# Fitting an antibody to a bacterial glutaredoxin

This site on a bacterial glutaredoxin is largely hydrophobic, but its leucines, isoleucines and prolines lie among arginines and loop backbone that need polar partners. An antibody Fv has to cover the greasy surface without leaving those groups buried and unsatisfied.

Target sequence: MNVTLYKSSLCPRCHLARKYLEQLKADQPDLEIEYVDILVSPRRTLSDGVRMIPAIKSGQDILSGIFLDKKTLAAFLDKIRQNSTR

Starting Fv: VH: EVQLQQSGPDLVKPGASVKISCKTSGYSFLFSIIHWVKQSHGKSLEWIGGIDAYDDITSYNQKFKDKATMTVDKSSSTGYMELRSLTSEDSAVYYCTRLTLIISPGDNPFYWGQGTLVTVSS VL: DIQMTQTTSSLSASLGDRVTITCSASQGISKFLNWYQQKPDGTVKLLIYYASNLASGVPSRFSGSGSGTDYSLTISNLEPEDIATYYCQQIGNVPLTFGGGTKLEIK

Predicted starting complex, target first:
Amino acid sequence: MNVTLYKSSLCPRCHLARKYLEQLKADQPDLEIEYVDILVSPRRTLSDGVRMIPAIKSGQDILSGIFLDKKTLAAFLDKIRQNSTR
Amino acid sequence: EVQLQQSGPDLVKPGASVKISCKTSGYSFLFSIIHWVKQSHGKSLEWIGGIDAYDDITSYNQKFKDKATMTVDKSSSTGYMELRSLTSEDSAVYYCTRLTLIISPGDNPFYWGQGTLVTVSS
Amino acid sequence: DIQMTQTTSSLSASLGDRVTITCSASQGISKFLNWYQQKPDGTVKLLIYYASNLASGVPSRFSGSGSGTDYSLTISNLEPEDIATYYCQQIGNVPLTFGGGTKLEIK
Repeated sequence: MNVTLYKSSLCPRCHLARKYLEQLKADQPDLEIEYVDILVSPRRTLSDGVRMIPAIKSGQDILSGIFLDKKTLAAFLDKIRQNSTR
Repeated sequence: EVQLQQSGPDLVKPGASVKISCKTSGYSFLFSIIHWVKQSHGKSLEWIGGIDAYDDITSYNQKFKDKATMTVDKSSSTGYMELRSLTSEDSAVYYCTRLTLIISPGDNPFYWGQGTLVTVSS
Repeated sequence: DIQMTQTTSSLSASLGDRVTITCSASQGISKFLNWYQQKPDGTVKLLIYYASNLASGVPSRFSGSGSGTDYSLTISNLEPEDIATYYCQQIGNVPLTFGGGTKLEIK
């Protein structure tokens, strides 16, 4: 299962989102995480449909918000697993 | 149009404190990391620190950790920086800058306020 | 702390010239470098972020390049409104440090 986290190195909330996502990865060995910095890859960020950070994307599904806690991230991953079995 | 509006110039006495304001646009304030920068006459720019407007997480340049205190007021979409125990070496123009966490076509990730002159005089 | 050096503090050029301003870091900064323009009235705006990304609203005659420790800002066709001081800033490591600035004057 592949996910992309959109972030900035200057964004403390993004560091928290990364921390939670890595904790969830520890229990999910099939989870692969790609990191995209909006300053590094601004055009990719826009073309991927991301309009705010922190944001996480898998396929066409995007979750973003002012703050992404571990429970919210876990629910998103569960949704993506359920969709991939179809 | 001005994205960041800073408070006007201050003339203050040595040993006093000053609090500079930086007002941003409304709903986007919580998607801001506010940074503060010092420019002394004849010198380059110095980064003082940054504060996350949502959760108040701060990062300070070690040089300024005992001089500056950054805060935010979410209800007024305003960042503040207080400088304490002022000396003549604190006389400078102070800028707020903003990293936006909202990504929009035609928008920029970094914006600057107009600057606030602080003059410390005996 | 990462030291940022702009060895040229003042530069004079003619209208239409190609001007290059350089910025060196004391250690690698992985292209996490911005360029700013400060007008004589003190207003500051972003020109370039992440070494080479042109900011929105900035004329295409501005470009940025570099990697590792060595970076440059180029103005391909100098205009009268380009009278300003130009600063680099590394944004990869706290404290976020600036170069000393390069004042550009038109002959």

Every structure and effect described here is a computed estimate of how the partners fit, not a measurement. Numbering is sequential along each chain and follows no antibody scheme.

At the start, heavy-chain CDR-H3 hydrogen-bonds to the backbone of target R51 and I53. CDR-H1 and CDR-H2 gather around target P12, R13 and I66, while the light chain meets target L10, L39, V40 and P42. Each mutant is built on the working design, the best so far, and compared with it.

## Mutant 1

For the variant with heavy-chain L101→V and I103→M and light-chain N53→W, predicted binding strength shrinks sharply. The original heavy-chain pair bonds to the backbone of target I53 and R51, and light-chain N53 to that of target L39. The mutant cannot be placed reliably, so its contacts cannot show which substitution matters.

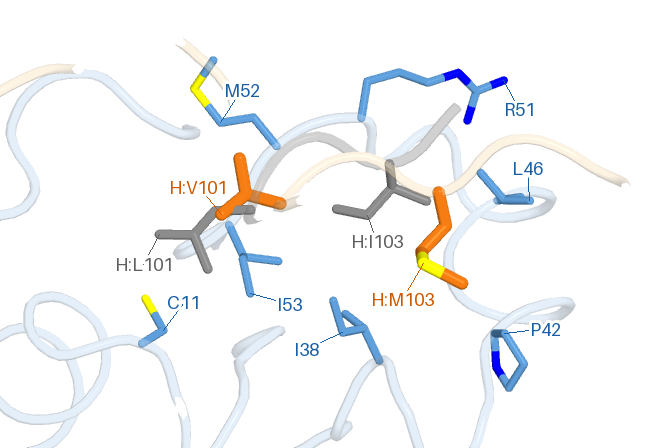
Heavy-chain I103→M and L101→V near target C11, L46, R51 and I53, with old side chains gray, new ones orange and target residues blue. The close-ups each come from a single predicted structure, whose polar contacts are dashed; the text goes by what most predictions agree on, which may be fewer bonds.

## Mutant 2

Were the binder to take on heavy-chain F31→L and I102→P, the predicted result would be a large loss of binding. Heavy-chain F31 rests against target M52 and I66, while I102 only grazes target R51 and M52. No dependable arrangement emerges. Proline may distort the backbone between its hydrogen-bonding CDR-H3 neighbours, though its effect is not isolated.

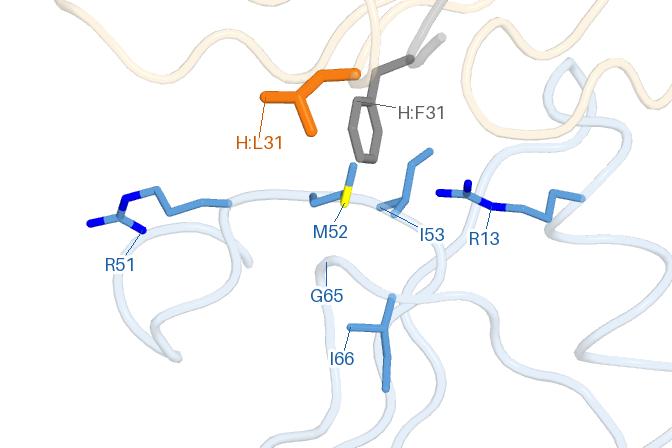
Heavy-chain F31→L near target M52, G65 and I66.

## Mutant 3

Our model estimates that heavy-chain L99→R and I103→F with light-chain Y50→I greatly diminish binding. The original residues cover, respectively, target L10, the patch around target I38, L46 and M52, and target L39 and V40. The new geometry is uncertain, but a charge beside leucine and a rigid ring in place of isoleucine are both plausible liabilities.

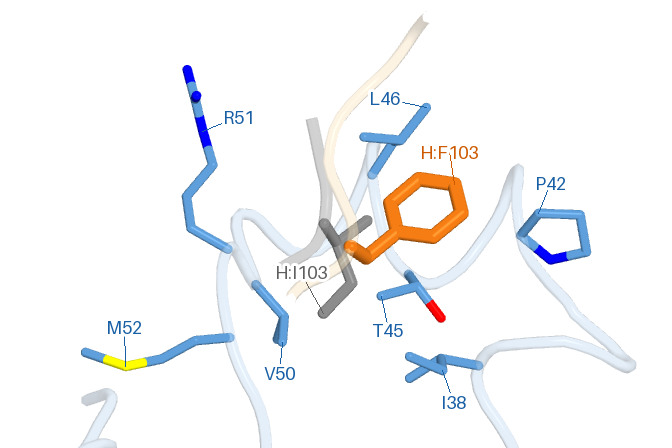
Heavy-chain I103→F among target I38, T45, L46 and M52.

## Mutant 4

Heavy-chain T100→Y is a predicted loss for binding. This CDR-H3 threonine brushes target I38, whereas tyrosine finds no lasting partner. Heavy-chain F31 picks up target G65, but heavy-chain I103 loses target T45 and I53, suggesting that the ring unsettles the loop indirectly.

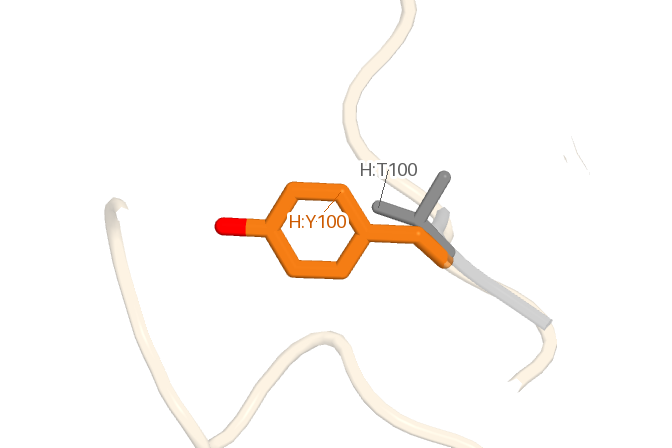
Heavy-chain T100→Y, with no target residue near enough to draw.

## Mutant 5

Once heavy-chain D52→E and L101→V and light-chain L96→Y are introduced, the modelled interaction weakens severely. Beforehand, heavy-chain D52 forms a salt bridge with target R13, heavy-chain L101 lies against target C11 and I53, and light-chain L96 meets target L10. Glutamate keeps the charge and valine the hydrophobicity, but both alter reach. Without a trustworthy complex, the cause stays open.

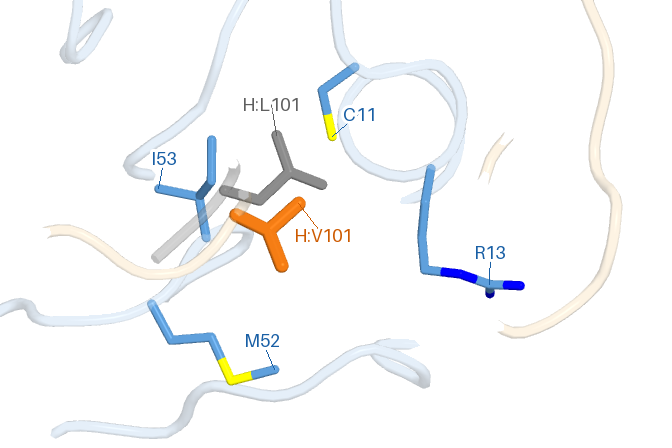
Heavy-chain L101→V beside target C11, R13, M52 and I53.

## Mutant 6

The variant with heavy-chain Y54→E and S104→M is predicted to bind less tightly than the working design. The CDR-H2 tyrosine spans target R13, I66 and F67. Glutamate gives up F67 and makes no salt bridge with R13, while methionine only skims target L46 and R51. Heavy-chain I103 also loses target I53. Lost aromatic packing may contribute.

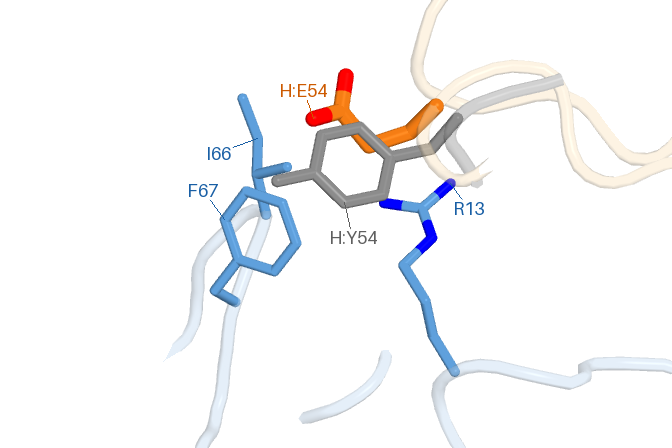
Heavy-chain Y54→E beside target R13, I66 and F67.

## Mutant 7

For the variant with heavy-chain I33→T and light-chain Y50→F, computed binding strength falls steeply. The CDR-H1 isoleucine sits on target P12, and the CDR-L2 tyrosine on target L39 and V40. One substitution adds a hydroxyl at a nonpolar contact and the other removes one, but the complex is too uncertain to explain the drop.

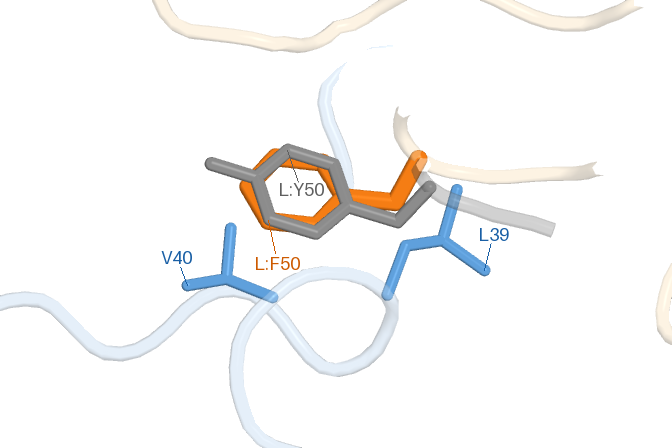
Light-chain Y50→F beside target L39 and V40.

## Mutant 8

Were the binder to adopt heavy-chain P105→F and light-chain Y49→S, we would expect much weaker binding. Phenylalanine meets target L46, just as proline does. Serine, at a framework position, abandons the tyrosine's contacts with target L39 and P42, and heavy-chain I103 loses target I53. The pair seems to uncover hydrophobic surface for little return.

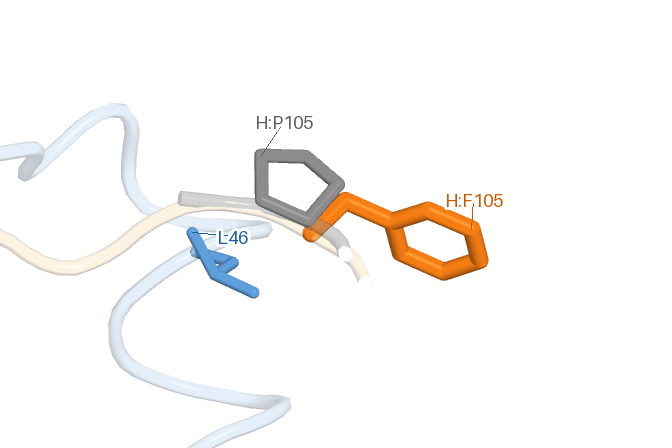
Heavy-chain P105→F beside target L46.

## Mutant 9

Our model estimates that heavy-chain F31→M boosts binding. Both side chains reach from CDR-H1 to target M52 and I66, so the contacts alone do not explain the gain. Flexible methionine may settle against them more comfortably than a flat ring. The substitution enters the working design.

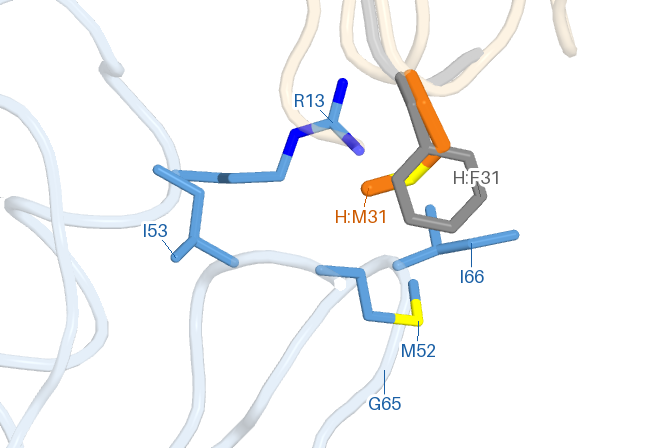
Heavy-chain F31→M near target M52, G65 and I66.

## Mutant 10

Combining heavy-chain D52→S, L101→I and P105→L is a large predicted loss for binding. Serine cannot keep the salt bridge to target R13, isoleucine moves a branch point beside target C11 and I53, and leucine removes a backbone restraint near target L46. Any of these could matter, and no convincing bound structure emerges to distinguish them.

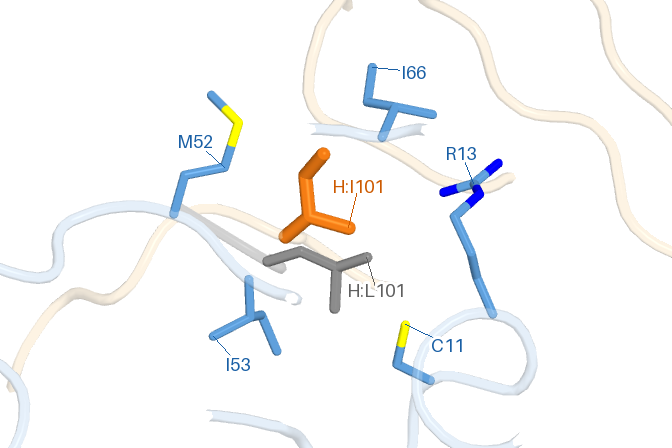
Heavy-chain L101→I beside target C11, M52 and I53.

## Mutant 11

Once heavy-chain L99→Y and light-chain I91→L are introduced, the predicted interaction weakens greatly. Tyrosine keeps the leucine's contact with target L10, reaches target L39 and hydrogen-bonds to target S8. Light-chain residue 91 still touches target L10, but light-chain L96 no longer does, and heavy-chain I103 loses target I53. The two new side chains may fit poorly together around target L10.

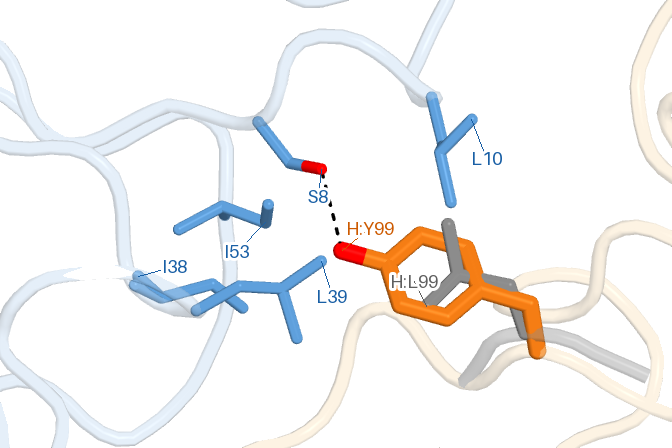
Heavy-chain L99→Y near target S8, L10 and L39.

## Mutant 12

The complex carrying heavy-chain D55→F, I57→F and I103→Y is modelled as less tight than the working design's. The new CDR-H2 rings add target F67 and L16, although heavy-chain Y54 loses target R13. Heavy-chain Y103 keeps the backbone bond to target R51 but lies against target P42 and L46, leaving most of isoleucine's patch. That retreat may outweigh the peripheral gains.

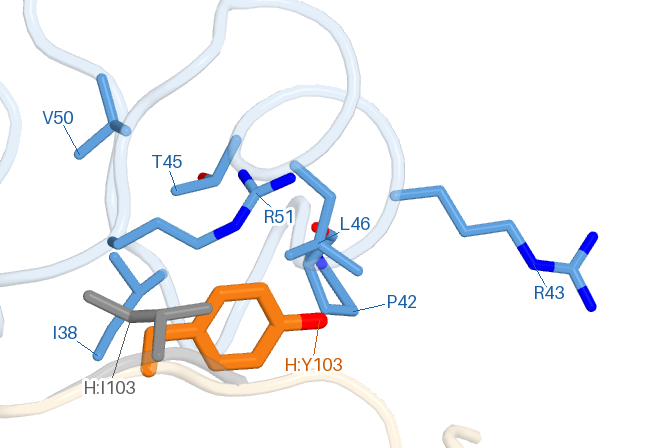
Heavy-chain I103→Y among target I38, P42, L46 and R51.

## Mutant 13

For the heavy-chain S32→H variant, expected binding strength shrinks drastically. This CDR-H1 serine scarcely reaches target R13, and histidine makes no consistent contact, so the interface offers little explanation. Perhaps the loop needs a small residue here to hold its shape.

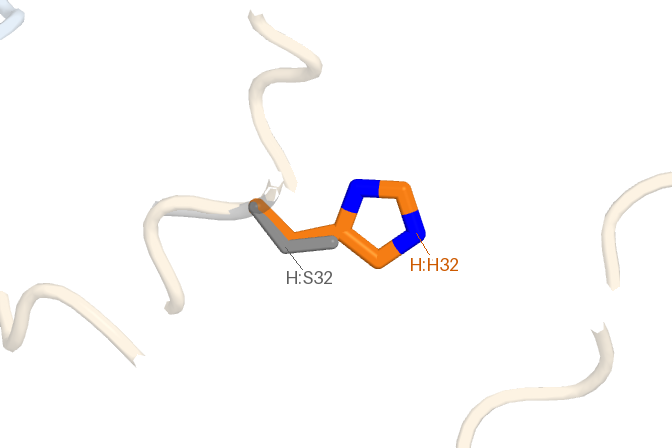
Heavy-chain S32→H, with no target residue close enough to show.

## Mutant 14

Were the binder to take on heavy-chain L30→I and light-chain Y49→I, the computed result would be a loss of binding. Heavy-chain I30 keeps its backbone hydrogen bond to target R13 and adds target I66. However, light-chain I49 holds target L39 without reaching P42, light-chain Y50 loses target L39, and heavy-chain I103 loses target I53. Thinner light-chain coverage is a plausible cost.

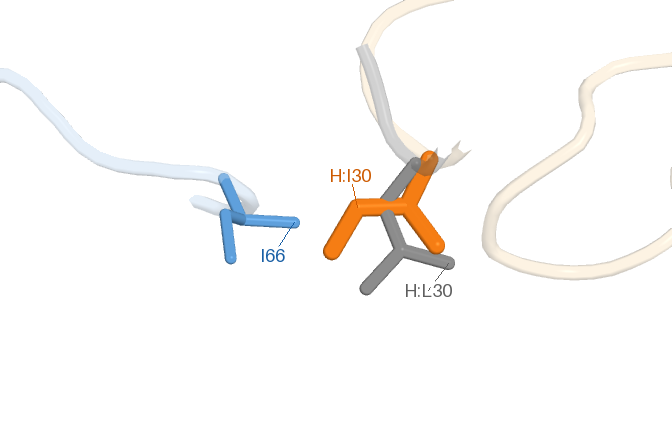
Heavy-chain L30→I beside target I66.

## Mutant 15

Our model estimates that heavy-chain L99→Y with P109→F improves binding. Tyrosine again bonds to target S8 and covers L10 and L39, while phenylalanine extends proline's contact with target L39 to I38. Light-chain F32 gains target D37. Heavy-chain I103 loses target I53 here too, so that loss alone need not spoil a mutant.

Both substitutions join the working design. Tyrosine has the same partners as in mutant 11, which suggests that the accompanying substitution decides the outcome.

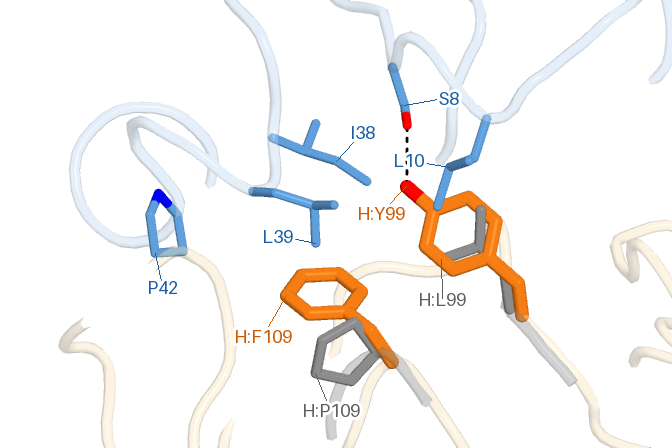
Heavy-chain L99→Y and P109→F near target S8, L10, I38 and L39.

## Mutant 16

Heavy-chain P105→E with light-chain I91→L is a predicted loss for binding. Glutamate retains only a trace of proline's contact with target L46. The CDR-L3 leucine still meets target L10, and heavy-chain F109 gains target P42. Light-chain I91→L again appears in a weaker mutant, hinting that branching matters there, although it is not tested alone.

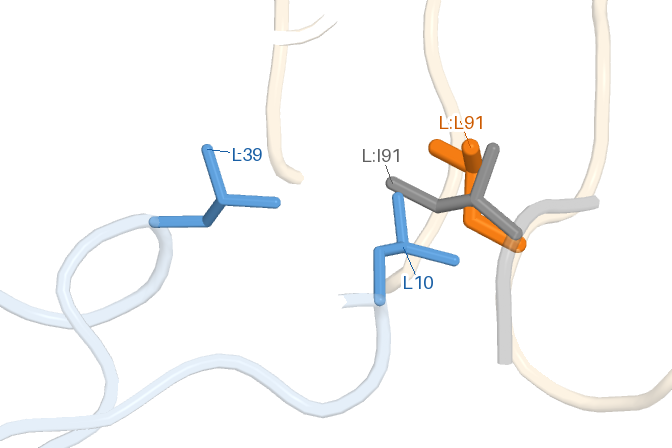
Light-chain I91→L beside target L10 and L39.

## Mutant 17

Once heavy-chain D55→S, P105→E and D107→E are introduced, the modelled interaction strengthens. Serine gives up faint contacts with target R13 and F67, heavy-chain E105 merely grazes target L46, and neither acid at heavy-chain 107 has a regular target partner. Elsewhere, heavy-chain D52 gains a hydrogen bond to the backbone of target R13, while heavy-chain Y54 leaves that arginine and light-chain N53 loses its bond to target L39. The benefit looks indirect and cannot be assigned to one substitution. All three are kept.

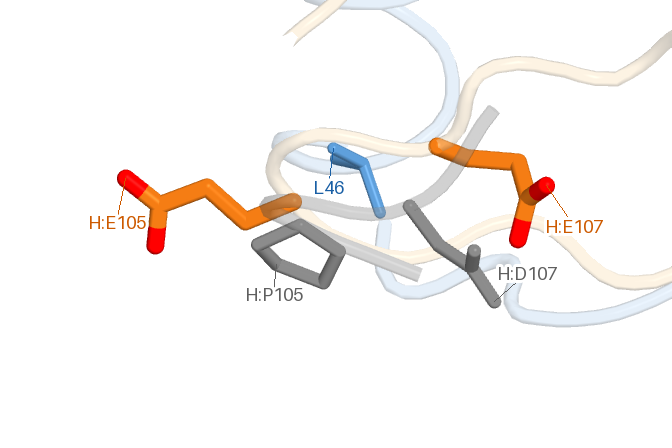
Heavy-chain P105→E and D107→E, with target L46.

## What the predictions favor

The best design is mutant 17, which carries heavy-chain F31→M, D55→S, L99→Y, P105→E, D107→E and P109→F with an unchanged light chain. It is predicted to bind far better than the start, and its interface is modelled with confidence.

Final Fv: VH: EVQLQQSGPDLVKPGASVKISCKTSGYSFLMSIIHWVKQSHGKSLEWIGGIDAYSDITSYNQKFKDKATMTVDKSSSTGYMELRSLTSEDSAVYYCTRYTLIISEGENFFYWGQGTLVTVSS VL: DIQMTQTTSSLSASLGDRVTITCSASQGISKFLNWYQQKPDGTVKLLIYYASNLASGVPSRFSGSGSGTDYSLTISNLEPEDIATYYCQQIGNVPLTFGGGTKLEIK

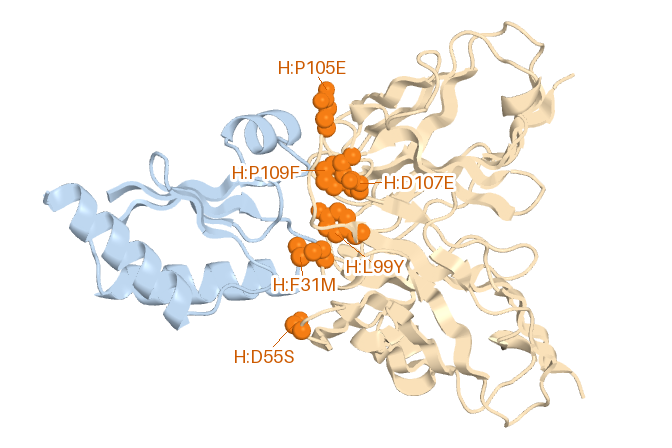
The final complex, with the target pale blue, the binder pale orange and side chains that differ from the start as orange spheres.

The predictions favor a CDR-H3 that pairs with the backbone of target R51 and I53 while aliphatic heavy-chain L101 and I103 fill the surface alongside. Every mutant altering either fares worse, though always with other substitutions present. Around target L10 and L39, the preferred arrangement is aromatic heavy-chain Y99, F109 and F110 with light-chain Y49 and Y50, backed by aliphatic light-chain I91 and L96. Heavy-chain Y99 also supplies a polar partner for target S8.

On the other flank, target M52 and I66 suit a flexible hydrophobe at heavy-chain 31, the only gain traced to a single substitution. The favored design keeps an acid at heavy-chain 52 for target R13, isoleucine at heavy-chain 33 for target P12, and a ring at heavy-chain 54 for target I66 and F67. Polar side chains are accommodated at peripheral heavy-chain positions 55, 105 and 107.

The predictions argue against bulky rings at heavy-chain 32 and 100, even though these positions hardly meet the target. Less directly, they discourage shrinking light-chain Y49, replacing light-chain I91 with leucine, and adding contacts at the rim while surrendering those at the centre.